# Antibody variants against peptide-methionine (R)-S-oxide reductase

This site on peptide-methionine (R)-S-oxide reductase is built mostly from loops, with exposed aromatic rings and prolines lying among acidic and basic side chains. An antibody Fv must cover the nonpolar surfaces while giving nearby polar groups either a partner or access to water.

The target sequence is: MSSQQSDPGVVDKSQLEEAKKKLTPEQYHVTQEKGTERPFSGVYNKHSEPGTYRCVVCNDLLFESDSKFDSGCGWPAFSDVIDKSKVKLTTDSSHGMIRTEVTCNNCGAHLGHVFDDGPRPTGQRYCINSCSLNFEAKR

The starting Fv is: VH: QVQLVQSGAEVKKPGASVKVSCKAFGYTLTDNGMHWVRQAPGQGLEWVGWIDPDKGGTKYAQKFQGRVTMTRDTSISTAYMELSRLRSDDTAVYYCARGLYDDDDEIEGVWGQGTMVTVSS VL: DIQMTQSPSSVSASVGDRVTIACRASQDVLYALNWYQQRPGKAPQLLIYAADSLASGVPSRFSGSGSGTDFTLTINSLQPEDFATYYCQQTLTGPFTFGGGTKLEIK

The predicted pose of the binder on its target:
Amino acid sequence: MSSQQSDPGVVDKSQLEEAKKKLTPEQYHVTQEKGTERPFSGVYNKHSEPGTYRCVVCNDLLFESDSKFDSGCGWPAFSDVIDKSKVKLTTDSSHGMIRTEVTCNNCGAHLGHVFDDGPRPTGQRYCINSCSLNFEAKR
Amino acid sequence: QVQLVQSGAEVKKPGASVKVSCKAFGYTLTDNGMHWVRQAPGQGLEWVGWIDPDKGGTKYAQKFQGRVTMTRDTSISTAYMELSRLRSDDTAVYYCARGLYDDDDEIEGVWGQGTMVTVSS
Amino acid sequence: DIQMTQSPSSVSASVGDRVTIACRASQDVLYALNWYQQRPGKAPQLLIYAADSLASGVPSRFSGSGSGTDFTLTINSLQPEDFATYYCQQTLTGPFTFGGGTKLEIK
Repeated sequence: MSSQQSDPGVVDKSQLEEAKKKLTPEQYHVTQEKGTERPFSGVYNKHSEPGTYRCVVCNDLLFESDSKFDSGCGWPAFSDVIDKSKVKLTTDSSHGMIRTEVTCNNCGAHLGHVFDDGPRPTGQRYCINSCSLNFEAKR
Repeated sequence: QVQLVQSGAEVKKPGASVKVSCKAFGYTLTDNGMHWVRQAPGQGLEWVGWIDPDKGGTKYAQKFQGRVTMTRDTSISTAYMELSRLRSDDTAVYYCARGLYDDDDEIEGVWGQGTMVTVSS
Repeated sequence: DIQMTQSPSSVSASVGDRVTIACRASQDVLYALNWYQQRPGKAPQLLIYAADSLASGVPSRFSGSGSGTDFTLTINSLQPEDFATYYCQQTLTGPFTFGGGTKLEIK
């Protein structure tokens, strides 16, 4: 008899395609087309409740509220990812600026960018689109 | 009603330190990041750095790294900027500015009145 | 660091005129650009955030446009109280640099 089913956030290709069909146009534009939501428009920009943030596409765990801070830039900002294996960082040198793209390592959804202007000790600011995330409150 | 009130003007000698305070009224200090910006006489605006008053994290512009320290005391709703090893070119008005605040879908900017710091021998 | 270049450095105009002020970023800053008004002896006041959105309480004669590297602040129907210096600031990545300012004189 086989053991227990796979962990949450594990997505095969057919499950991923079904999840993409359920995205709103803005969620699709951001996660699949590398779009950026307008500053101050996202539901999590001002959000301060304790909990965790998951990828809107595959539901994998990405960030937690303890790392969230207000930088005044108009997007949700995190000083660290919950585990470095959860995201993939890709350097983008287009447009005369070096930016580091942040994608979900489980499904490849575009989340945003990471900058080196964040608070100590990490020095990092993960500038993440609200619509790439789903929040799960801590009880 | 929401306002930031800064400490009074200071005159310092080269090599000294200055600590400017910024007291928040009409909102909870920990709700927003706090920026510090300076303006030398007749010159433009220059970003100095930022503090997260909730968690205490900071980031400074490279030119101030090692000379500036931003702190806060949440029990008295006050942010601080301390600049050490002062030079004559640190003479400026220093402003605190709250990170942009979304009040019922209206974005609001709030600045302190500024603190003149004069560095002269 | 991202350099912000404003032009012109000063401009004279009459009440009722339409004035435009340009701001250019040395790198793509998306829509992360603010405009400020500073009257003599006063702290800066936010006019425009996110390139084109009016801050609370700002008269509709002010407008912003642009994205990426090229931005414009427009004042329609200039009023006597609009005499001030105007600054752009990029807010994409620290240090959050300002333009050099544009002084607007009303004649």

All structures and outcomes here are computed rather than measured, with effects on binding inferred from models of the complex. Antibody residues are marked HC (heavy chain) or LC (light chain), and unmarked residues belong to the target. Numbering runs sequentially along each chain, without an antibody numbering scheme. Each variant is built on and compared with the template, the best design up to that point.

## 1. LC Leu92→Gln

LC Leu92, in CDR-L3, rests against Met97 and Phe115, and its backbone hydrogen-bonds to Arg125. Replacing it with glutamine is predicted to be deleterious, so the starting design remains the template.

The variant yields no reliable model of the complex, leaving its contacts unknown. A polar amide is plausibly a poor substitute for leucine between a thioether and an aromatic ring, where it would shed water with little compensation.

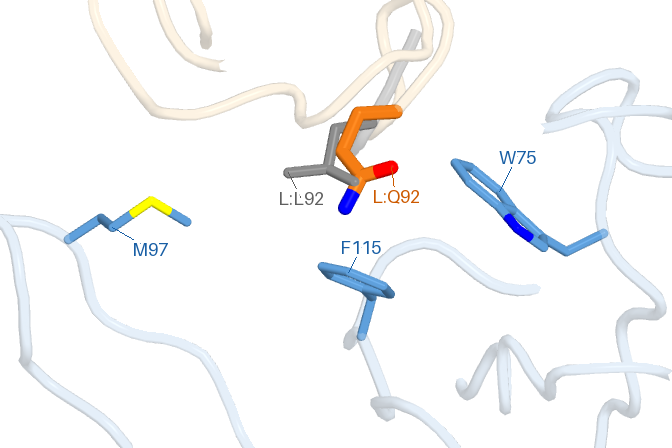
LC Leu92→Gln is shown with Trp75, Met97 and Phe115, with the old side chain in gray, the new one in orange and target residues in blue. In every panel, a dashed line is a polar contact in that particular model; the text follows the consensus of the predictions, so the two can differ.

## 2. HC Lys55→Glu

This mutation reverses a charge in CDR-H2, where HC Lys55 lies against Asp66 and donates a hydrogen bond to the Lys68 backbone. Predicted affinity falls, and the template keeps lysine.

The binding geometry is too uncertain to interpret. Glutamate cannot donate that hydrogen bond, however, and it would bring negative charge toward Asp66. Either effect could account for the loss.

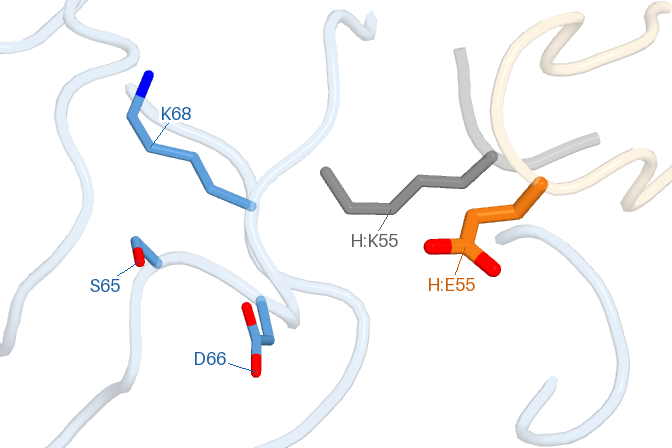
HC Lys55→Glu is shown beside Ser65, Asp66 and Lys68.

## 3. HC Tyr101→Phe / HC Asp102→Ser

In CDR-H3, HC Tyr101 only grazes Lys46, while HC Asp102 hydrogen-bonds to that lysine through its backbone. The double mutation is predicted to be neutral and is not carried forward.

HC Phe101 packs against Asn45 and Lys46, and HC Ser102 preserves the backbone bond. Elsewhere, HC Ile107 loses contact with Phe40 and LC Leu92 with Met97, so gains and losses may cancel.

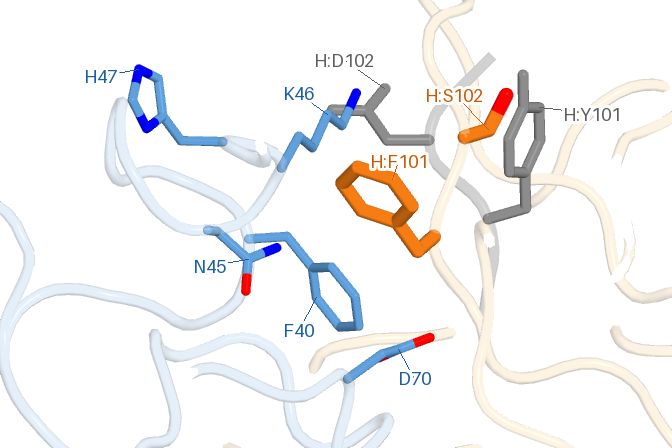
HC Tyr101→Phe / HC Asp102→Ser is shown with Phe40, Asn45, Lys46, His47 and Asp70.

## 4. HC Asn32→Lys / HC Lys55→His

HC Asn32 of CDR-H1 makes marginal contact with Asp70, and HC Lys55 meets Asp66 and the Lys68 backbone. Together, these mutations are expected to hurt, and neither enters the template.

No dependable structure emerges, and the two effects cannot be separated. Histidine is shorter than lysine and mostly uncharged, so this result and variant 2 are both compatible with a preference for a long, cationic donor at HC position 55.

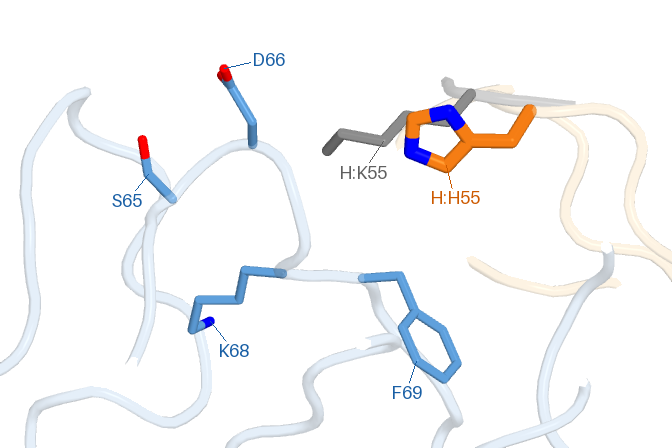
HC Lys55→His is shown near Ser65, Asp66, Lys68 and Phe69.

## 5. LC Gln27→Ser

Serine shortens a CDR-L1 side chain that leans on Met97. Predicted affinity is essentially unchanged, and the template stays as it is.

LC Ser27 still touches Met97, suggesting that this contact needs neither the length nor the amide of glutamine.

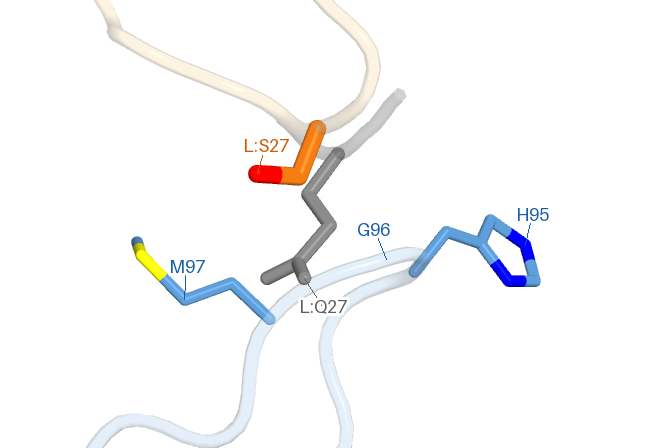
LC Gln27→Ser is shown alongside His95, Gly96 and Met97.

## 6. LC Gly94→Phe

LC Gly94, in CDR-L3, engages the target through a backbone hydrogen bond to Asp117. With phenylalanine here, predicted affinity rises sharply, and the variant becomes the template.

LC Phe94 retains the bond and adds packing against Ser71 and Asp117. LC Phe96 now reaches Ser71 and Gly72, and LC Asp28 meets Met97, although LC Leu92 loses its contact with that methionine. The ring probably fills space that glycine leaves empty between two target loops. Even polar residues offer carbon and backbone surfaces for such packing.

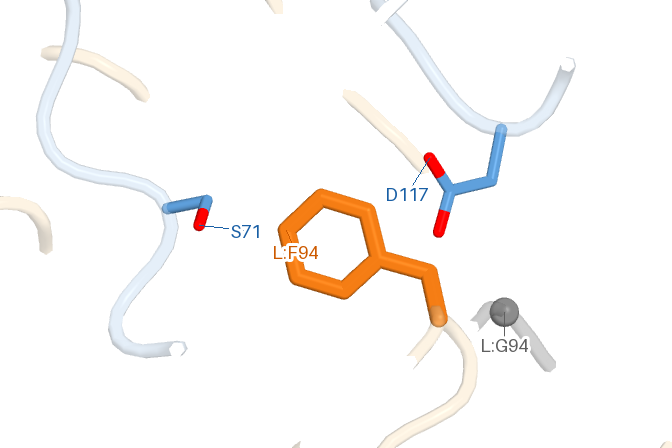
LC Gly94→Phe is shown with Ser71 and Asp117.

## 7. HC Gly33→Asn / HC Gly57→Leu

The backbone of HC Gly33, in CDR-H1, hydrogen-bonds to Asp70, while HC Gly57 of CDR-H2 just brushes Pro119. The pair of mutations is predicted to be beneficial, and both join the template.

HC Asn33 keeps the backbone bond, packs against Asp70 and adds a side-chain hydrogen bond to it. HC Leu57 covers Phe69 and Pro119. New hydrogen bonds also link HC Asn32 to Lys46, HC Trp50 to the Ser71 backbone and HC Asp52 to the Asp70 backbone. Packing is lost between HC Lys55 and Asp66, and between LC Phe96 and Ser71. A richer polar network and added nonpolar burial may both contribute, but neither mutation is tested alone.

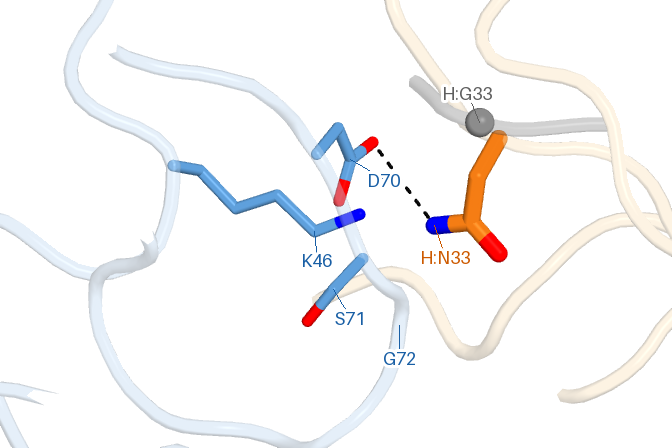
HC Gly33→Asn is shown among Lys46, Asp70, Ser71 and Gly72.

## 8. HC Leu57→Ser / LC Phe94→Leu

In the template, HC Leu57 contacts Phe69 and Pro119, and LC Phe94 sits against Ser71 and Asp117. Making both side chains smaller is predicted to be strongly deleterious, so the template is retained.

The antibody cannot be placed on the target with confidence. Serine would cover less nonpolar surface, and leucine lacks the broad, flat face of phenylalanine. Reduced packing is a likely cause, though the share of each position is unknown.

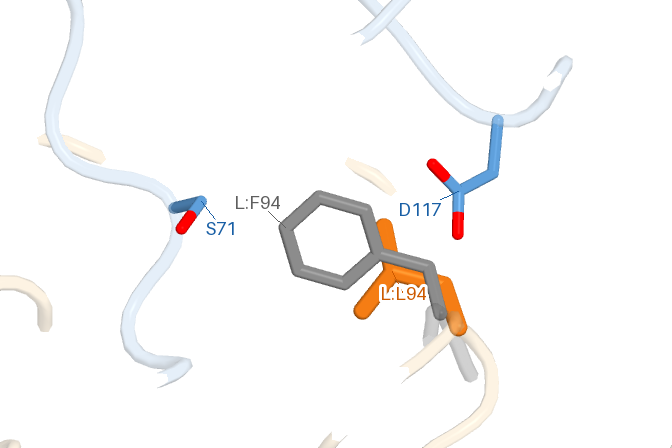
LC Phe94→Leu is shown next to Ser71 and Asp117.

## 9. LC Tyr31→Leu

LC Tyr31, in CDR-L1, lies against Arg38 and Pro39 in the current template. Leucine is expected to help and is carried forward.

LC Leu31 touches the same residues, so the contacts alone do not explain the gain. A compact aliphatic group may simply fit this surface more comfortably.

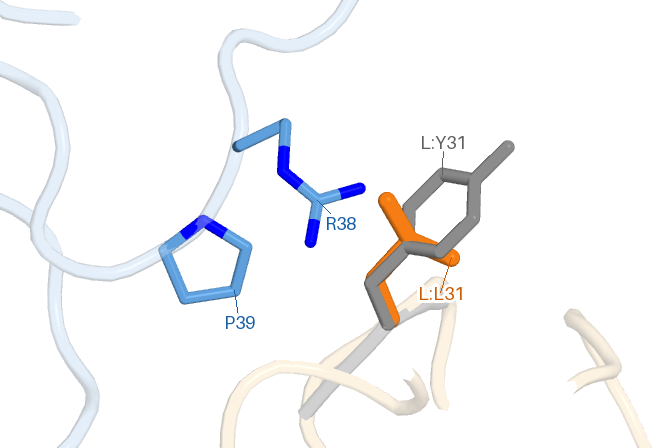
LC Tyr31→Leu is shown with Arg38 and Pro39.

## 10. LC Phe94→Arg

This mutation puts a positive charge where LC Phe94 packs against Ser71 and Asp117 and forms a backbone bond to the latter. Predicted affinity falls, and phenylalanine stays.

LC Arg94 keeps the backbone bond and the packing with Asp117, and adds a salt bridge and a hydrogen bond to that residue's backbone. However, it gives up Ser71 and comes close to the positive charge of Arg125. Repulsion, the cost of desolvation and loss of the ring probably outweigh the new bonds. A salt bridge has to be judged together with its neighbors.

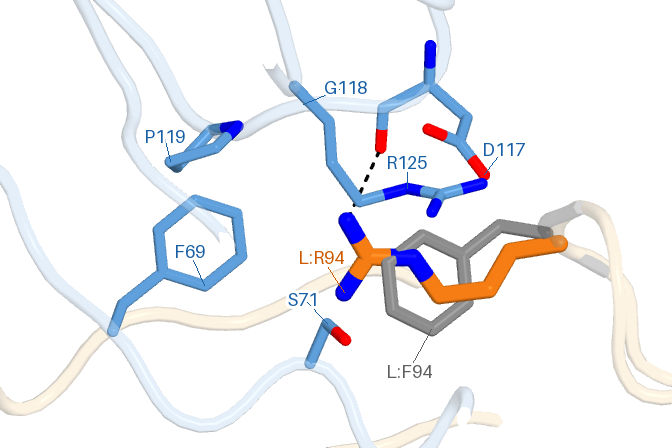
LC Phe94→Arg is shown with Phe69, Ser71, Asp117, Gly118, Pro119 and Arg125.

## 11. LC Ala32→Val

Valine adds branching where LC Ala32 of CDR-L1 meets Trp75. The mutation is expected to make little difference and is not adopted.

LC Val32 maintains that contact, but LC Leu31 loses Arg38, LC Leu92 loses Trp75 and LC Phe96 loses Cys73. The extra bulk seems to come at the expense of neighboring packing.

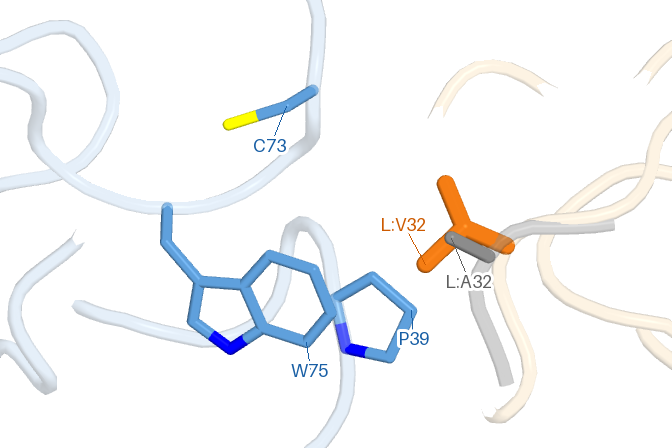
LC Ala32→Val is shown near Pro39, Cys73 and Trp75.

## 12. LC Thr93→Tyr

LC Thr93 contacts Phe115 from CDR-L3. Tyrosine in its place is expected to hurt, leaving the template unchanged.

LC Tyr93 still meets Phe115, and LC Phe94 gains contact with Arg125. Across the interface, HC Asn33 trades its hydrogen bond to the Asp70 side chain for one to the backbone. The bonds from HC Asn32 to Lys46 and from HC Trp50 to the Asp70 backbone disappear. The large ring may shift the way the Fv sits, disturbing the heavy chain's polar network from a distance.

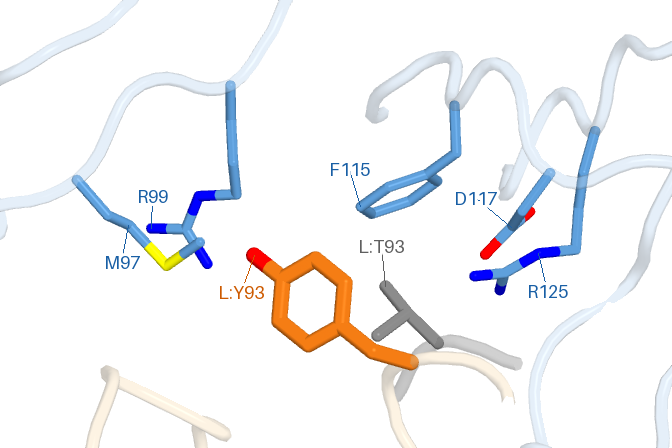
LC Thr93→Tyr is shown among Met97, Arg99, Phe115, Asp117 and Arg125.

## 13. HC Leu100→Phe

In CDR-H3, HC Leu100 rests on Phe40 and hydrogen-bonds through its backbone to Lys46. The aromatic replacement is predicted to be neutral, and leucine remains.

HC Phe100 keeps the Phe40 contact but loses the bond to Lys46. With no new partner, the larger side chain apparently offers no net advantage.

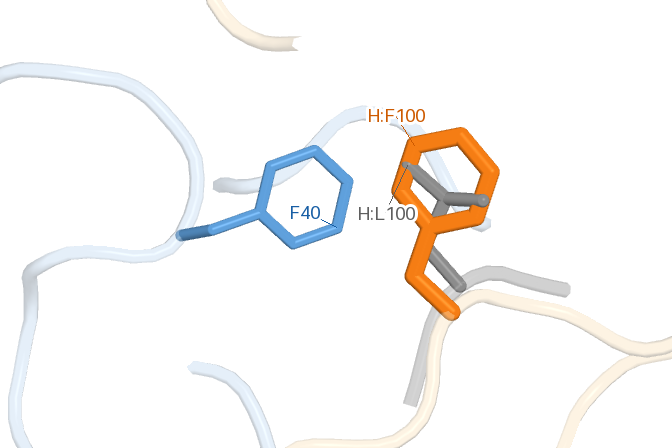
HC Leu100→Phe is shown beside Phe40.

## 14. HC Asn33→Asp / HC Leu57→Tyr

HC Asn33 packs against and hydrogen-bonds to Asp70, while HC Leu57 spans Phe69 and Pro119. With both mutated, predicted affinity holds roughly steady, and the template is kept.

HC Asp33 retains the backbone bond and packing, and forms a salt bridge with Lys46, but it also sits near the like charge of Asp70. HC Tyr57 covers the same residues as leucine, and HC Trp50 loses its bond to the Ser71 backbone. Attraction and repulsion may balance at HC position 33, although compensation between the two mutations is also possible.

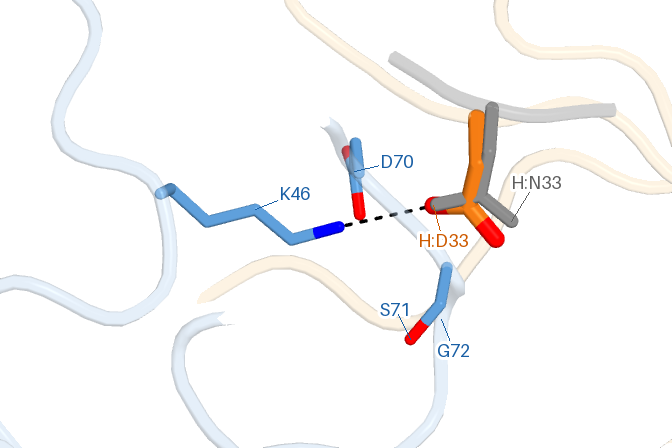
HC Asn33→Asp is shown with Lys46, Asp70, Ser71 and Gly72.

## The resulting design and what the predictions favor

The best design overall is variant 9, which carries HC Gly33→Asn / HC Gly57→Leu / LC Tyr31→Leu / LC Gly94→Phe. Its predicted binding is far better than that of the starting Fv, and its interface is modelled with confidence.

Its sequence is: VH: QVQLVQSGAEVKKPGASVKVSCKAFGYTLTDNNMHWVRQAPGQGLEWVGWIDPDKGLTKYAQKFQGRVTMTRDTSISTAYMELSRLRSDDTAVYYCARGLYDDDDEIEGVWGQGTMVTVSS VL: DIQMTQSPSSVSASVGDRVTIACRASQDVLLALNWYQQRPGKAPQLLIYAADSLASGVPSRFSGSGSGTDFTLTINSLQPEDFATYYCQQTLTFPFTFGGGTKLEIK

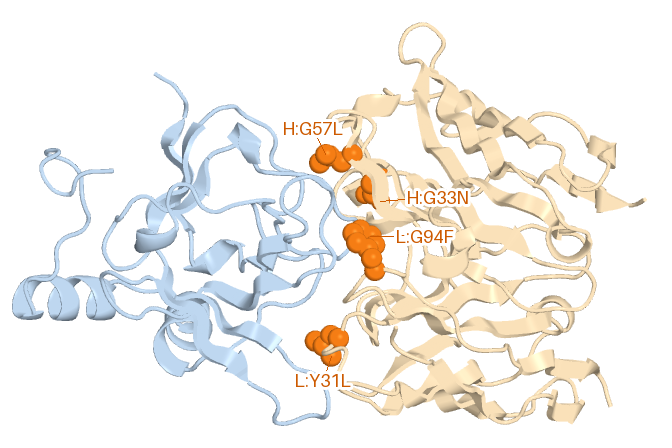
The whole final complex is shown with the target in pale blue, the binder in pale orange and side chains that differ from the start as orange spheres.

On the light chain, the predictions favor nonpolar packing. The clearest preference is for an aromatic ring at LC position 94, against Ser71 and Asp117. Leucine suits LC position 92, by Trp75 and Phe115, and LC position 31, by Arg38 and Pro39.

On the heavy chain, they favor hydrogen bonding around Asp70, supported by HC Trp50, and a lysine at HC position 55 reaching the backbone of Asp66 and Lys68. A small polar side chain at HC position 33 and a sizeable hydrophobic one at HC position 57, over Phe69 and Pro119, are favored as a pair. Extra bulk at LC position 32 or HC position 100 brings no predicted gain, and LC position 27 tolerates a shorter side chain.

The predictions argue against a polar amide at LC position 92, a bulky ring at LC position 93, arginine at LC position 94, an acid at HC position 55, and shrinking HC position 57 and LC position 94 together.